# Mutating a minibinder against a LuxR-family response regulator

The target was a LuxR-family response regulator from Pseudomonadota.

Target sequence: MSNAAPTLLVVDDHPMALSGTTAFLAEVMPDVAVHAAGSAREALASLQQGLRPDIVLLDIWLNDGTGFDAMQTFKTVIPGARFIFMSAEATPEIVGRARALSACGFVGKHLDANAFTAAVRKVLAGDTAFPTDEALNGRAQSFGPAHGIPVTPAELGLTPRQGSVLALVLEGLPNKVIARRLGLTENTVKEHVSAILQRLGVRTRMQVMSRMERFRLRQ

Starting binder sequence: SKERKEEATKHFYLFQFLSFIEEFGLSEKEKEEVLKKIKKIEGLSAPEFRKGLLKMIEEIKEEQKEKNQ

Structure prediction before any mutation:
Amino acid sequence: MSNAAPTLLVVDDHPMALSGTTAFLAEVMPDVAVHAAGSAREALASLQQGLRPDIVLLDIWLNDGTGFDAMQTFKTVIPGARFIFMSAEATPEIVGRARALSACGFVGKHLDANAFTAAVRKVLAGDTAFPTDEALNGRAQSFGPAHGIPVTPAELGLTPRQGSVLALVLEGLPNKVIARRLGLTENTVKEHVSAILQRLGVRTRMQVMSRMERFRLRQ
Amino acid sequence: SKERKEEATKHFYLFQFLSFIEEFGLSEKEKEEVLKKIKKIEGLSAPEFRKGLLKMIEEIKEEQKEKNQ
Repeated sequence: MSNAAPTLLVVDDHPMALSGTTAFLAEVMPDVAVHAAGSAREALASLQQGLRPDIVLLDIWLNDGTGFDAMQTFKTVIPGARFIFMSAEATPEIVGRARALSACGFVGKHLDANAFTAAVRKVLAGDTAFPTDEALNGRAQSFGPAHGIPVTPAELGLTPRQGSVLALVLEGLPNKVIARRLGLTENTVKEHVSAILQRLGVRTRMQVMSRMERFRLRQ
Repeated sequence: SKERKEEATKHFYLFQFLSFIEEFGLSEKEKEEVLKKIKKIEGLSAPEFRKGLLKMIEEIKEEQKEKNQ
């Protein structure tokens, strides 16, 4: 069975969760070779060194970027791999984002262990594994303090500097304070705010806050 | 074995739970109380252990809402 063993890569920057998930999968799926990465950067390095997983089990909330962004990067190296996202949050919005990016599955981090294993097996067999519409609609499915759909500045079409400005706008800070914190002039901040308004398709600062209400900005 | 699978399952649930509650920024006293509650349920079957952990998540969420008045 050695040459035919499927390979699974788990990517999670929470050390205990990573350890628990990999040890669990190794125990209940002994026919699968399980690899671990503690960050998107570590995972990418392993892929660049030749690791070719059949499935990537990928946490949405990563310190060095979103799992959505990481998947797009990983696909440039392993276009044939199948992706399953993991999240403590399972809202229609987040699951819809995973589907739109052509992920093969989505699992809650607190899901029953049998259901978790079944989802991985389903994707290994070439099918998809997503929560049903009824499961999503029947409950407000956030188990964490961080709700919202994770998004990076790049995913919004923003420069890193504009992302920094947006983060402070979302905190409710006036342009003068933003300028002081970022070492910019007020005029430069106004230019960045204008670009942010244009990119988000809104006309006012208050509309930015409303538009971003369902998102969680990450660096 | 069946025992090893159950232990691996309970550790899986526990480690996901512990990673999750770190995001709430609990005080050291609050962390000690959570650990005491975990010890009270650690002898349960894996399904019942999971239910206990999920109940604790809901309790923590409710307590954090009260603090954020």

All structures and binding effects described here were predicted by computation, and none were measured.

## Mutant 1: F15M/S19E/R50Q/K61A

F15M/S19E/R50Q/K61A rendered the binder less potent in predicted binding. On helix 1, M15 kept the contacts with target M16 and G20, and E19 added a hydrogen bond to the target M16 backbone. On helix 3, Q50 lost target D112, and A61 lost the bond to the target S142 backbone. These losses may have outweighed the gains, though no mutation was isolated. The starting design remained the template, the best design so far.

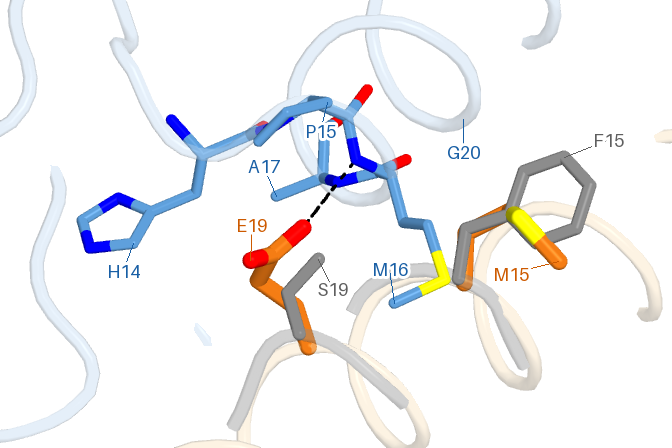
S19E and F15M near target H14, M16, A17 and G20, with old side chains gray, new ones orange and target residues blue. Dashes in these pictures mark polar contacts in a single prediction; only those that persist from model to model count as bonds in the text.

## Mutant 2: Y13A

The predicted verdict on Y13A was stabilizing for binding. On helix 1, Y13 had contacted target D112 and A113, hydrogen-bonding to both, whereas alanine rested against target L111. Binder F12 gained target L111 and D112, and binder Q16 switched its hydrogen bond from target T21 to the H110 backbone. Removing the ring may have let the helix settle differently. This mutant became the template.

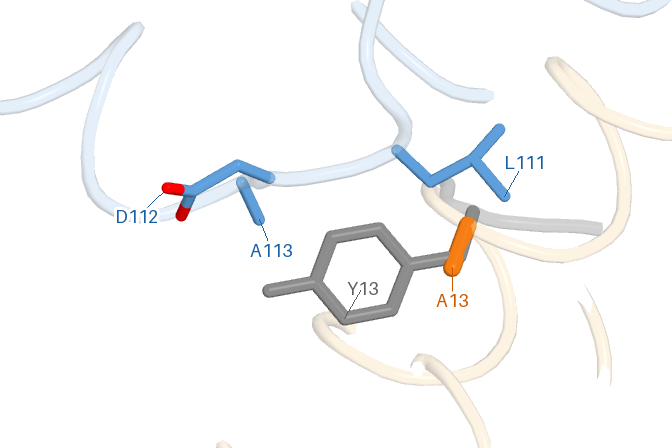
Y13A beside target L111, D112 and A113.

## Mutant 3: F15G/F17T/R50H/E66K

F15G/F17T/R50H/E66K versus the template gave the template a large advantage in predicted binding. Binder F15 had covered target M16 and G20, F17 had met target L111, and R50 had bonded to the backbone of target H110 and L111; E66 had no lasting partner. The mutant could not be placed reliably, so its contacts were unknown, and it was dropped.

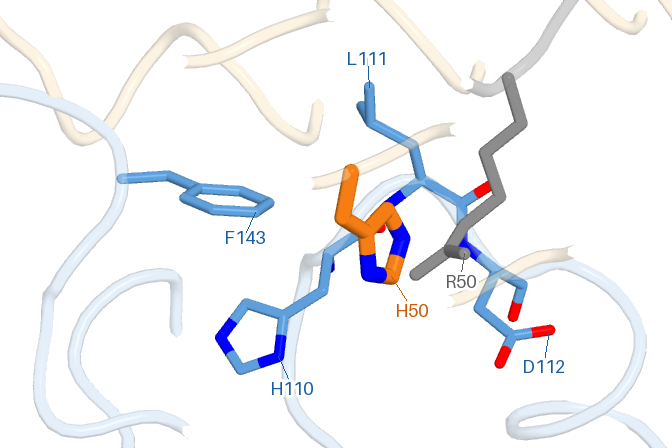
R50H, overlaid on the template's pose, near target H110, L111, D112 and F143.

## Mutant 4: F20M

When introduced into this template, F20M greatly impaired predicted binding. Methionine on helix 1 kept target A88, K109 and F143 but lost L111, and binder F12, A13 and Q16 also shed contacts. In this setting, the rigid ring may have supported the neighbouring packing. The template stayed.

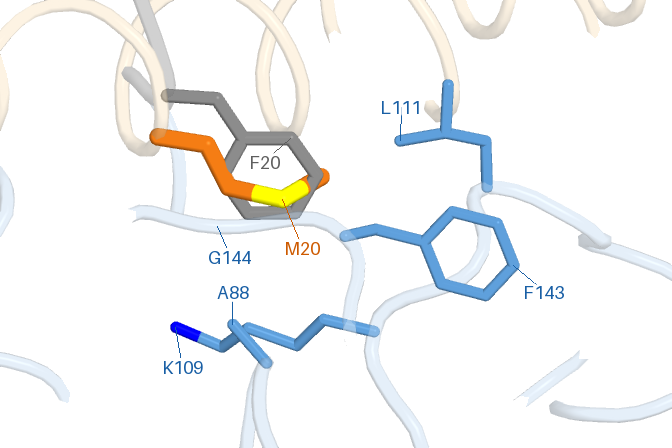
F20M among target A88, K109, L111 and F143.

## Mutant 5: K61Q

K61Q left the binder about equally potent in predicted binding. On helix 3, a hydrogen bond to the target S142 backbone gave way to glancing contact with target F143 and G144, suggesting that the bond contributed little. K61 was retained.

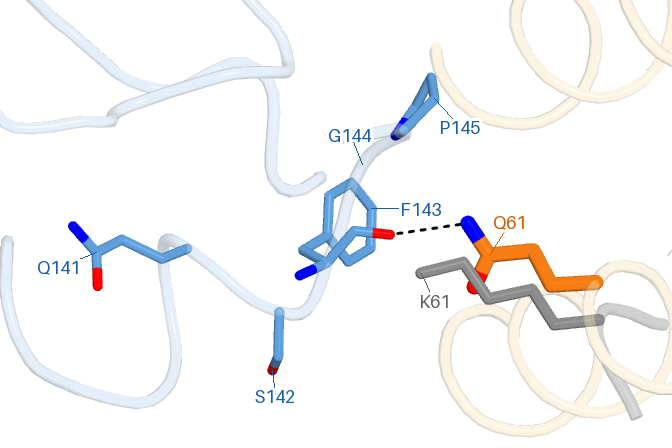
K61Q near target S142, F143 and G144.

## Mutant 6: L18F

For L18F, the computed verdict was strongly destabilizing for binding. Both side chains lay against target M16 from helix 1, so the contacts did not explain the drop. The bulkier ring may have fitted poorly. L18 was retained.

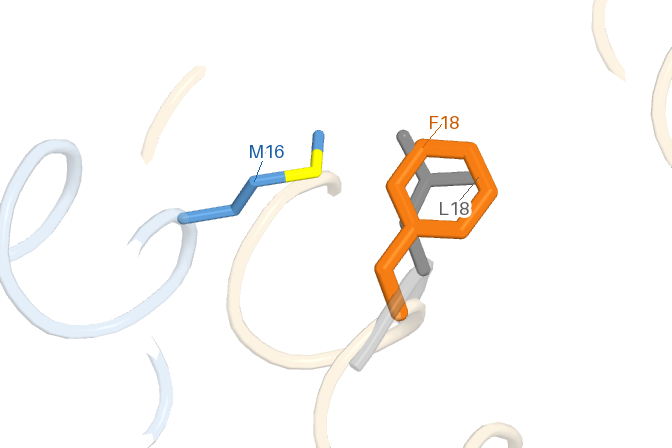
L18F against target M16.

## Mutant 7: K5Q/L18I/R50Y/E58V

Against the template, K5Q/L18I/R50Y/E58V was at a large disadvantage in predicted binding. No dependable binding geometry emerged. Binder K5 and E58 had made little or no contact, whereas L18 had met target M16 and R50 had bonded to the backbone of target H110 and L111. Tyrosine lacks arginine's multiple hydrogen-bond donors, one possible cause among these changes. The mutant was discarded.

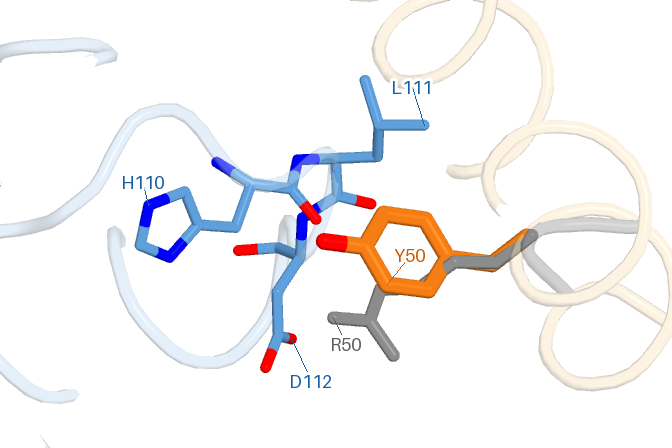
R50Y, overlaid on the template's pose, beside target H110, L111 and D112.

## Mutant 8: A8L/F15G/F20M/E23G

Introduced together, A8L/F15G/F20M/E23G improved predicted binding. All lay on helix 1. The larger L8 added target A23 to its contacts with F24 and E27, while M20 kept target A88 and K109 and exchanged L111 and F143 for H110. G15 gave up close packing against target M16 and G20, and G23 lost a hydrogen bond to target H14. Meanwhile, binder H11 reached target S19 and G20.

Smaller side chains may have allowed the helix to reseat. F20M alone had been harmful, so its effect apparently depended on its companions or was outweighed by them. The whole set entered the template.

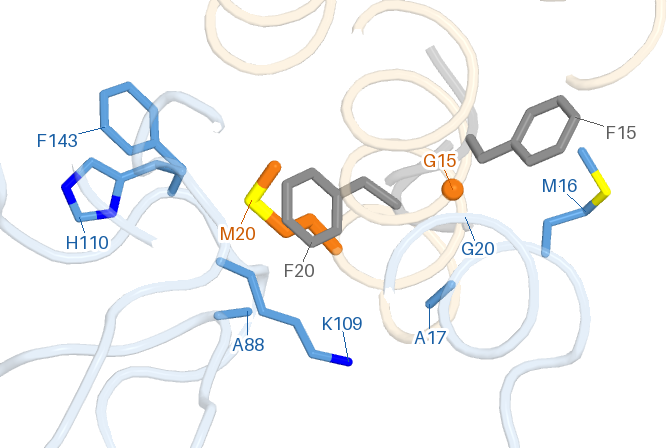
F20M and F15G near target M16, G20, A88, K109 and H110.

## Mutant 9: E58Q

E58Q rendered the binder neither clearly more nor less potent in modelled binding. Glutamate on helix 3 had only grazed target F143. Neutral glutamine packed against that ring without evident benefit and was not kept.

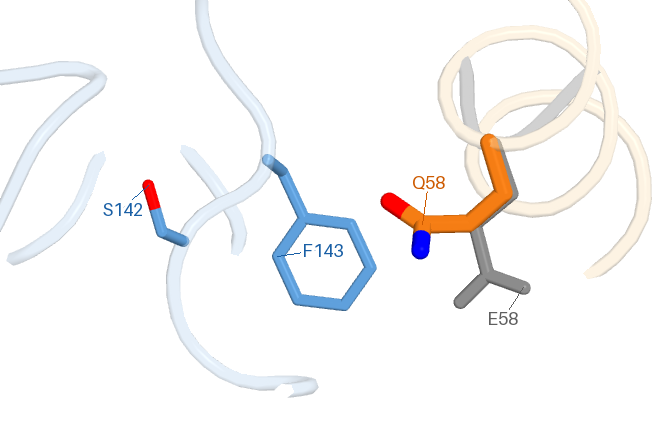
E58Q beside target S142 and F143.

## Mutant 10: A13Y

A13Y was predicted to be stabilizing for binding. In this template, A13 had lost its contact with target L111 and had no steady partner. Tyrosine restored packing against target D112 and A113 and a hydrogen bond to the A113 backbone. Since removing the same tyrosine had helped earlier, its value seemed to depend on the rest of helix 1. This mutant became the template.

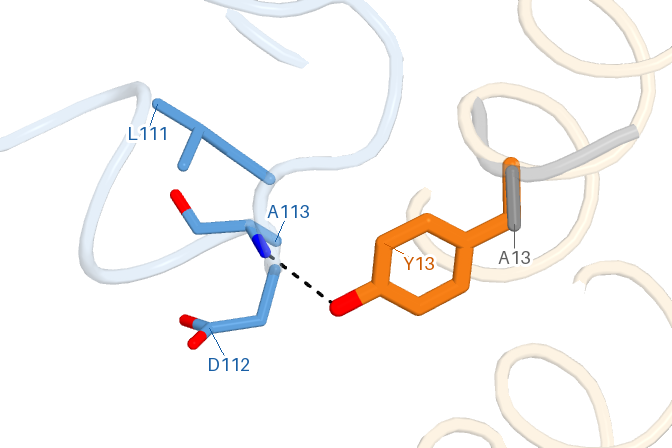
A13Y beside target L111, D112 and A113.

## Mutant 11: G23Y

G23Y versus the template was roughly a tie in predicted binding. Glycine on helix 1 had skimmed target P145 and H147, while tyrosine lay against target W61 and H147. The added aromatic contact brought no clear gain, and G23 stayed.

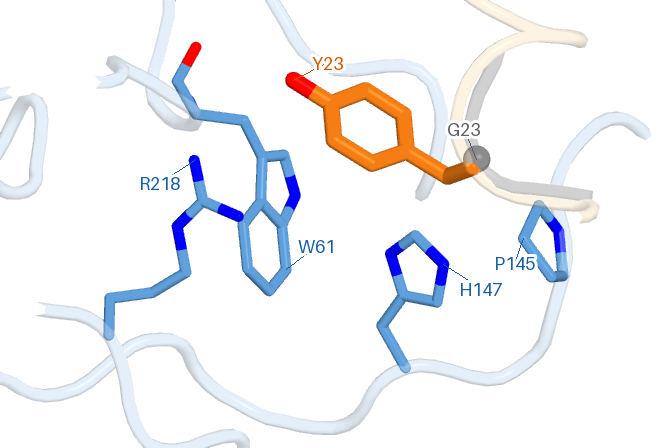
G23Y near target W61, P145 and H147.

## Mutant 12: H11S/Y13F/S19A/F24R

In this binder, H11S/Y13F/S19A/F24R severely impaired predicted binding. Position 11 remained marginal, but F13 lost the hydrogen bond to the target A113 backbone, and A19 lost the one to target K109. Binder R24 replaced packing against target G144 and P145 with a bond to the G144 backbone. The missing hydroxyls at 13 and 19, the lost ring at 24, or both could have been responsible. The template was unchanged.

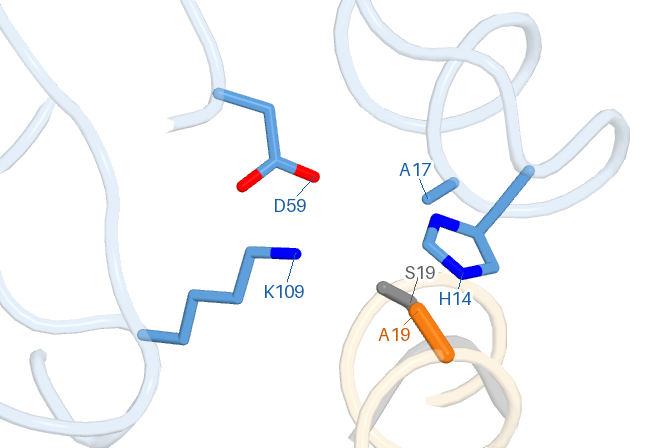
S19A near target H14, A17, D59 and K109.

## Mutant 13: I57L

I57L left predicted binding potency about the same. Both isomers met target F143 from helix 3, and binder E58 also gained contact with it. Either aliphatic shape appeared to suit the ring, and I57 was retained.

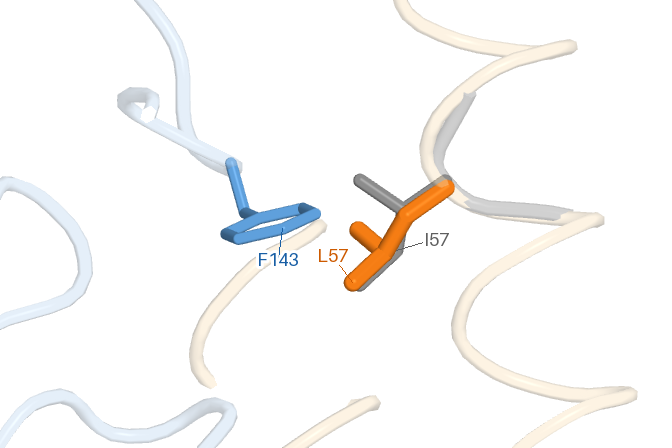
I57L against target F143.

## Mutant 14: Y13P

The modelled verdict on Y13P was strongly destabilizing for binding. It removed the tyrosine that had engaged target D112 and A113, and the complex could not be modelled with confidence. Because alanine had been workable here, proline probably did further damage by distorting helix 1, as it lacks a backbone amide hydrogen. Y13 stayed.

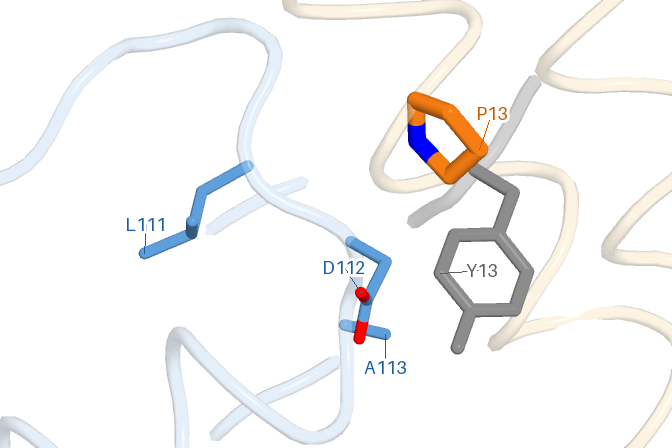
Y13P near target L111, D112 and A113.

## Mutant 15: L8A/F12L/Q16N/G23M

L8A/F12L/Q16N/G23M came out about level with the template in predicted binding. A8 lost target A23, but L12 kept all of phenylalanine's partners. N16 added a bond to the target K109 backbone, and M23 reached target W61, E89 and P145. Gains and losses may have cancelled, and none of the mutations was carried forward.

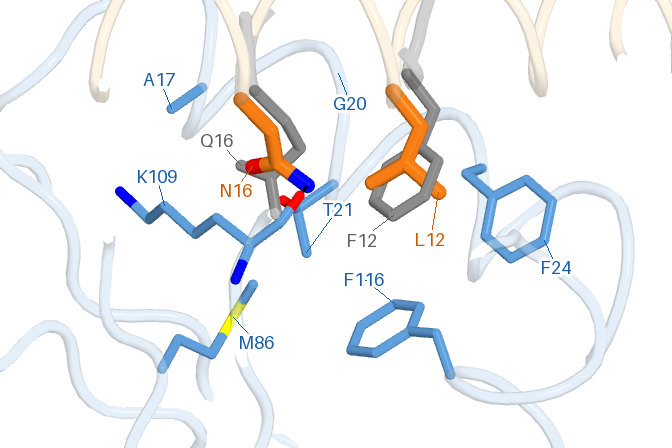
F12L and Q16N near target G20, T21, F24, K109 and F116.

## Mutant 16: K61F

When introduced into the template, K61F had no clear effect on predicted binding. Like glutamine, phenylalanine lost the bond to the target S142 backbone and only brushed F143 and G144, again suggesting a tolerant position. K61 was retained.

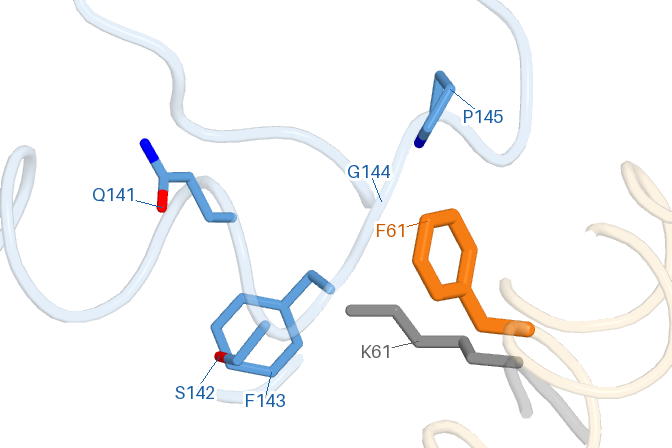
K61F near target S142, F143 and G144.

## The final design

The best design was mutant 10, which differed from the start by A8L/F15G/F20M/E23G and was predicted to bind far better.

Final binder sequence: SKERKEELTKHFYLGQFLSMIEGFGLSEKEKEEVLKKIKKIEGLSAPEFRKGLLKMIEEIKEEQKEKNQ

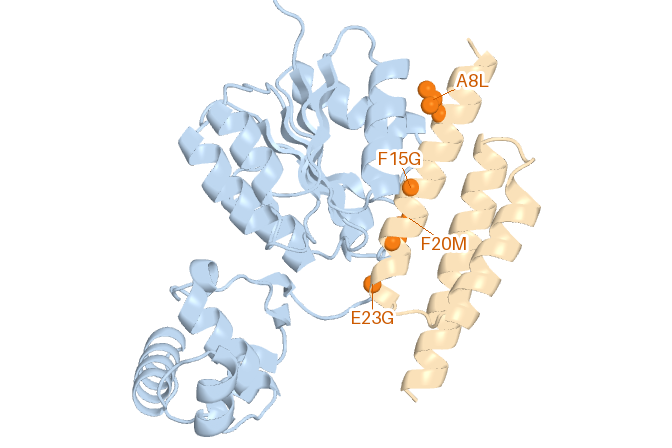
The final complex, with the target pale blue, the binder pale orange and side chains that differ from the start as orange spheres.

## What the predictions favored

The predictions favored an interface carried mainly by binder helix 1. A hydrophobic residue at 12 covered target G20, T21, F24, A113 and F116, with leucine tolerated in one combination. Leucine at 18 suited target M16. L8, G15, M20 and G23 were favored as a set, and in their company tyrosine outperformed alanine at 13, engaging target D112 and A113. A small hydroxyl side chain at 19 for target K109 and an aromatic ring at 24 for target G144 and P145 appeared worth keeping, although neither was tested alone.

On helix 3, the favored design used arginine at 50 against the target H110 backbone and D112, and aliphatic residues at 54 and 57 against target F143. Every mutant lacking R50 fared worse, though each carried other mutations. Binder position 61 tolerated change, and extra contacts from 23 or 58 brought no clear gain. The predictions argued against proline at 13, phenylalanine at 18 and F20M on its own, and against assuming that a mutation would keep its effect once its neighbours had changed.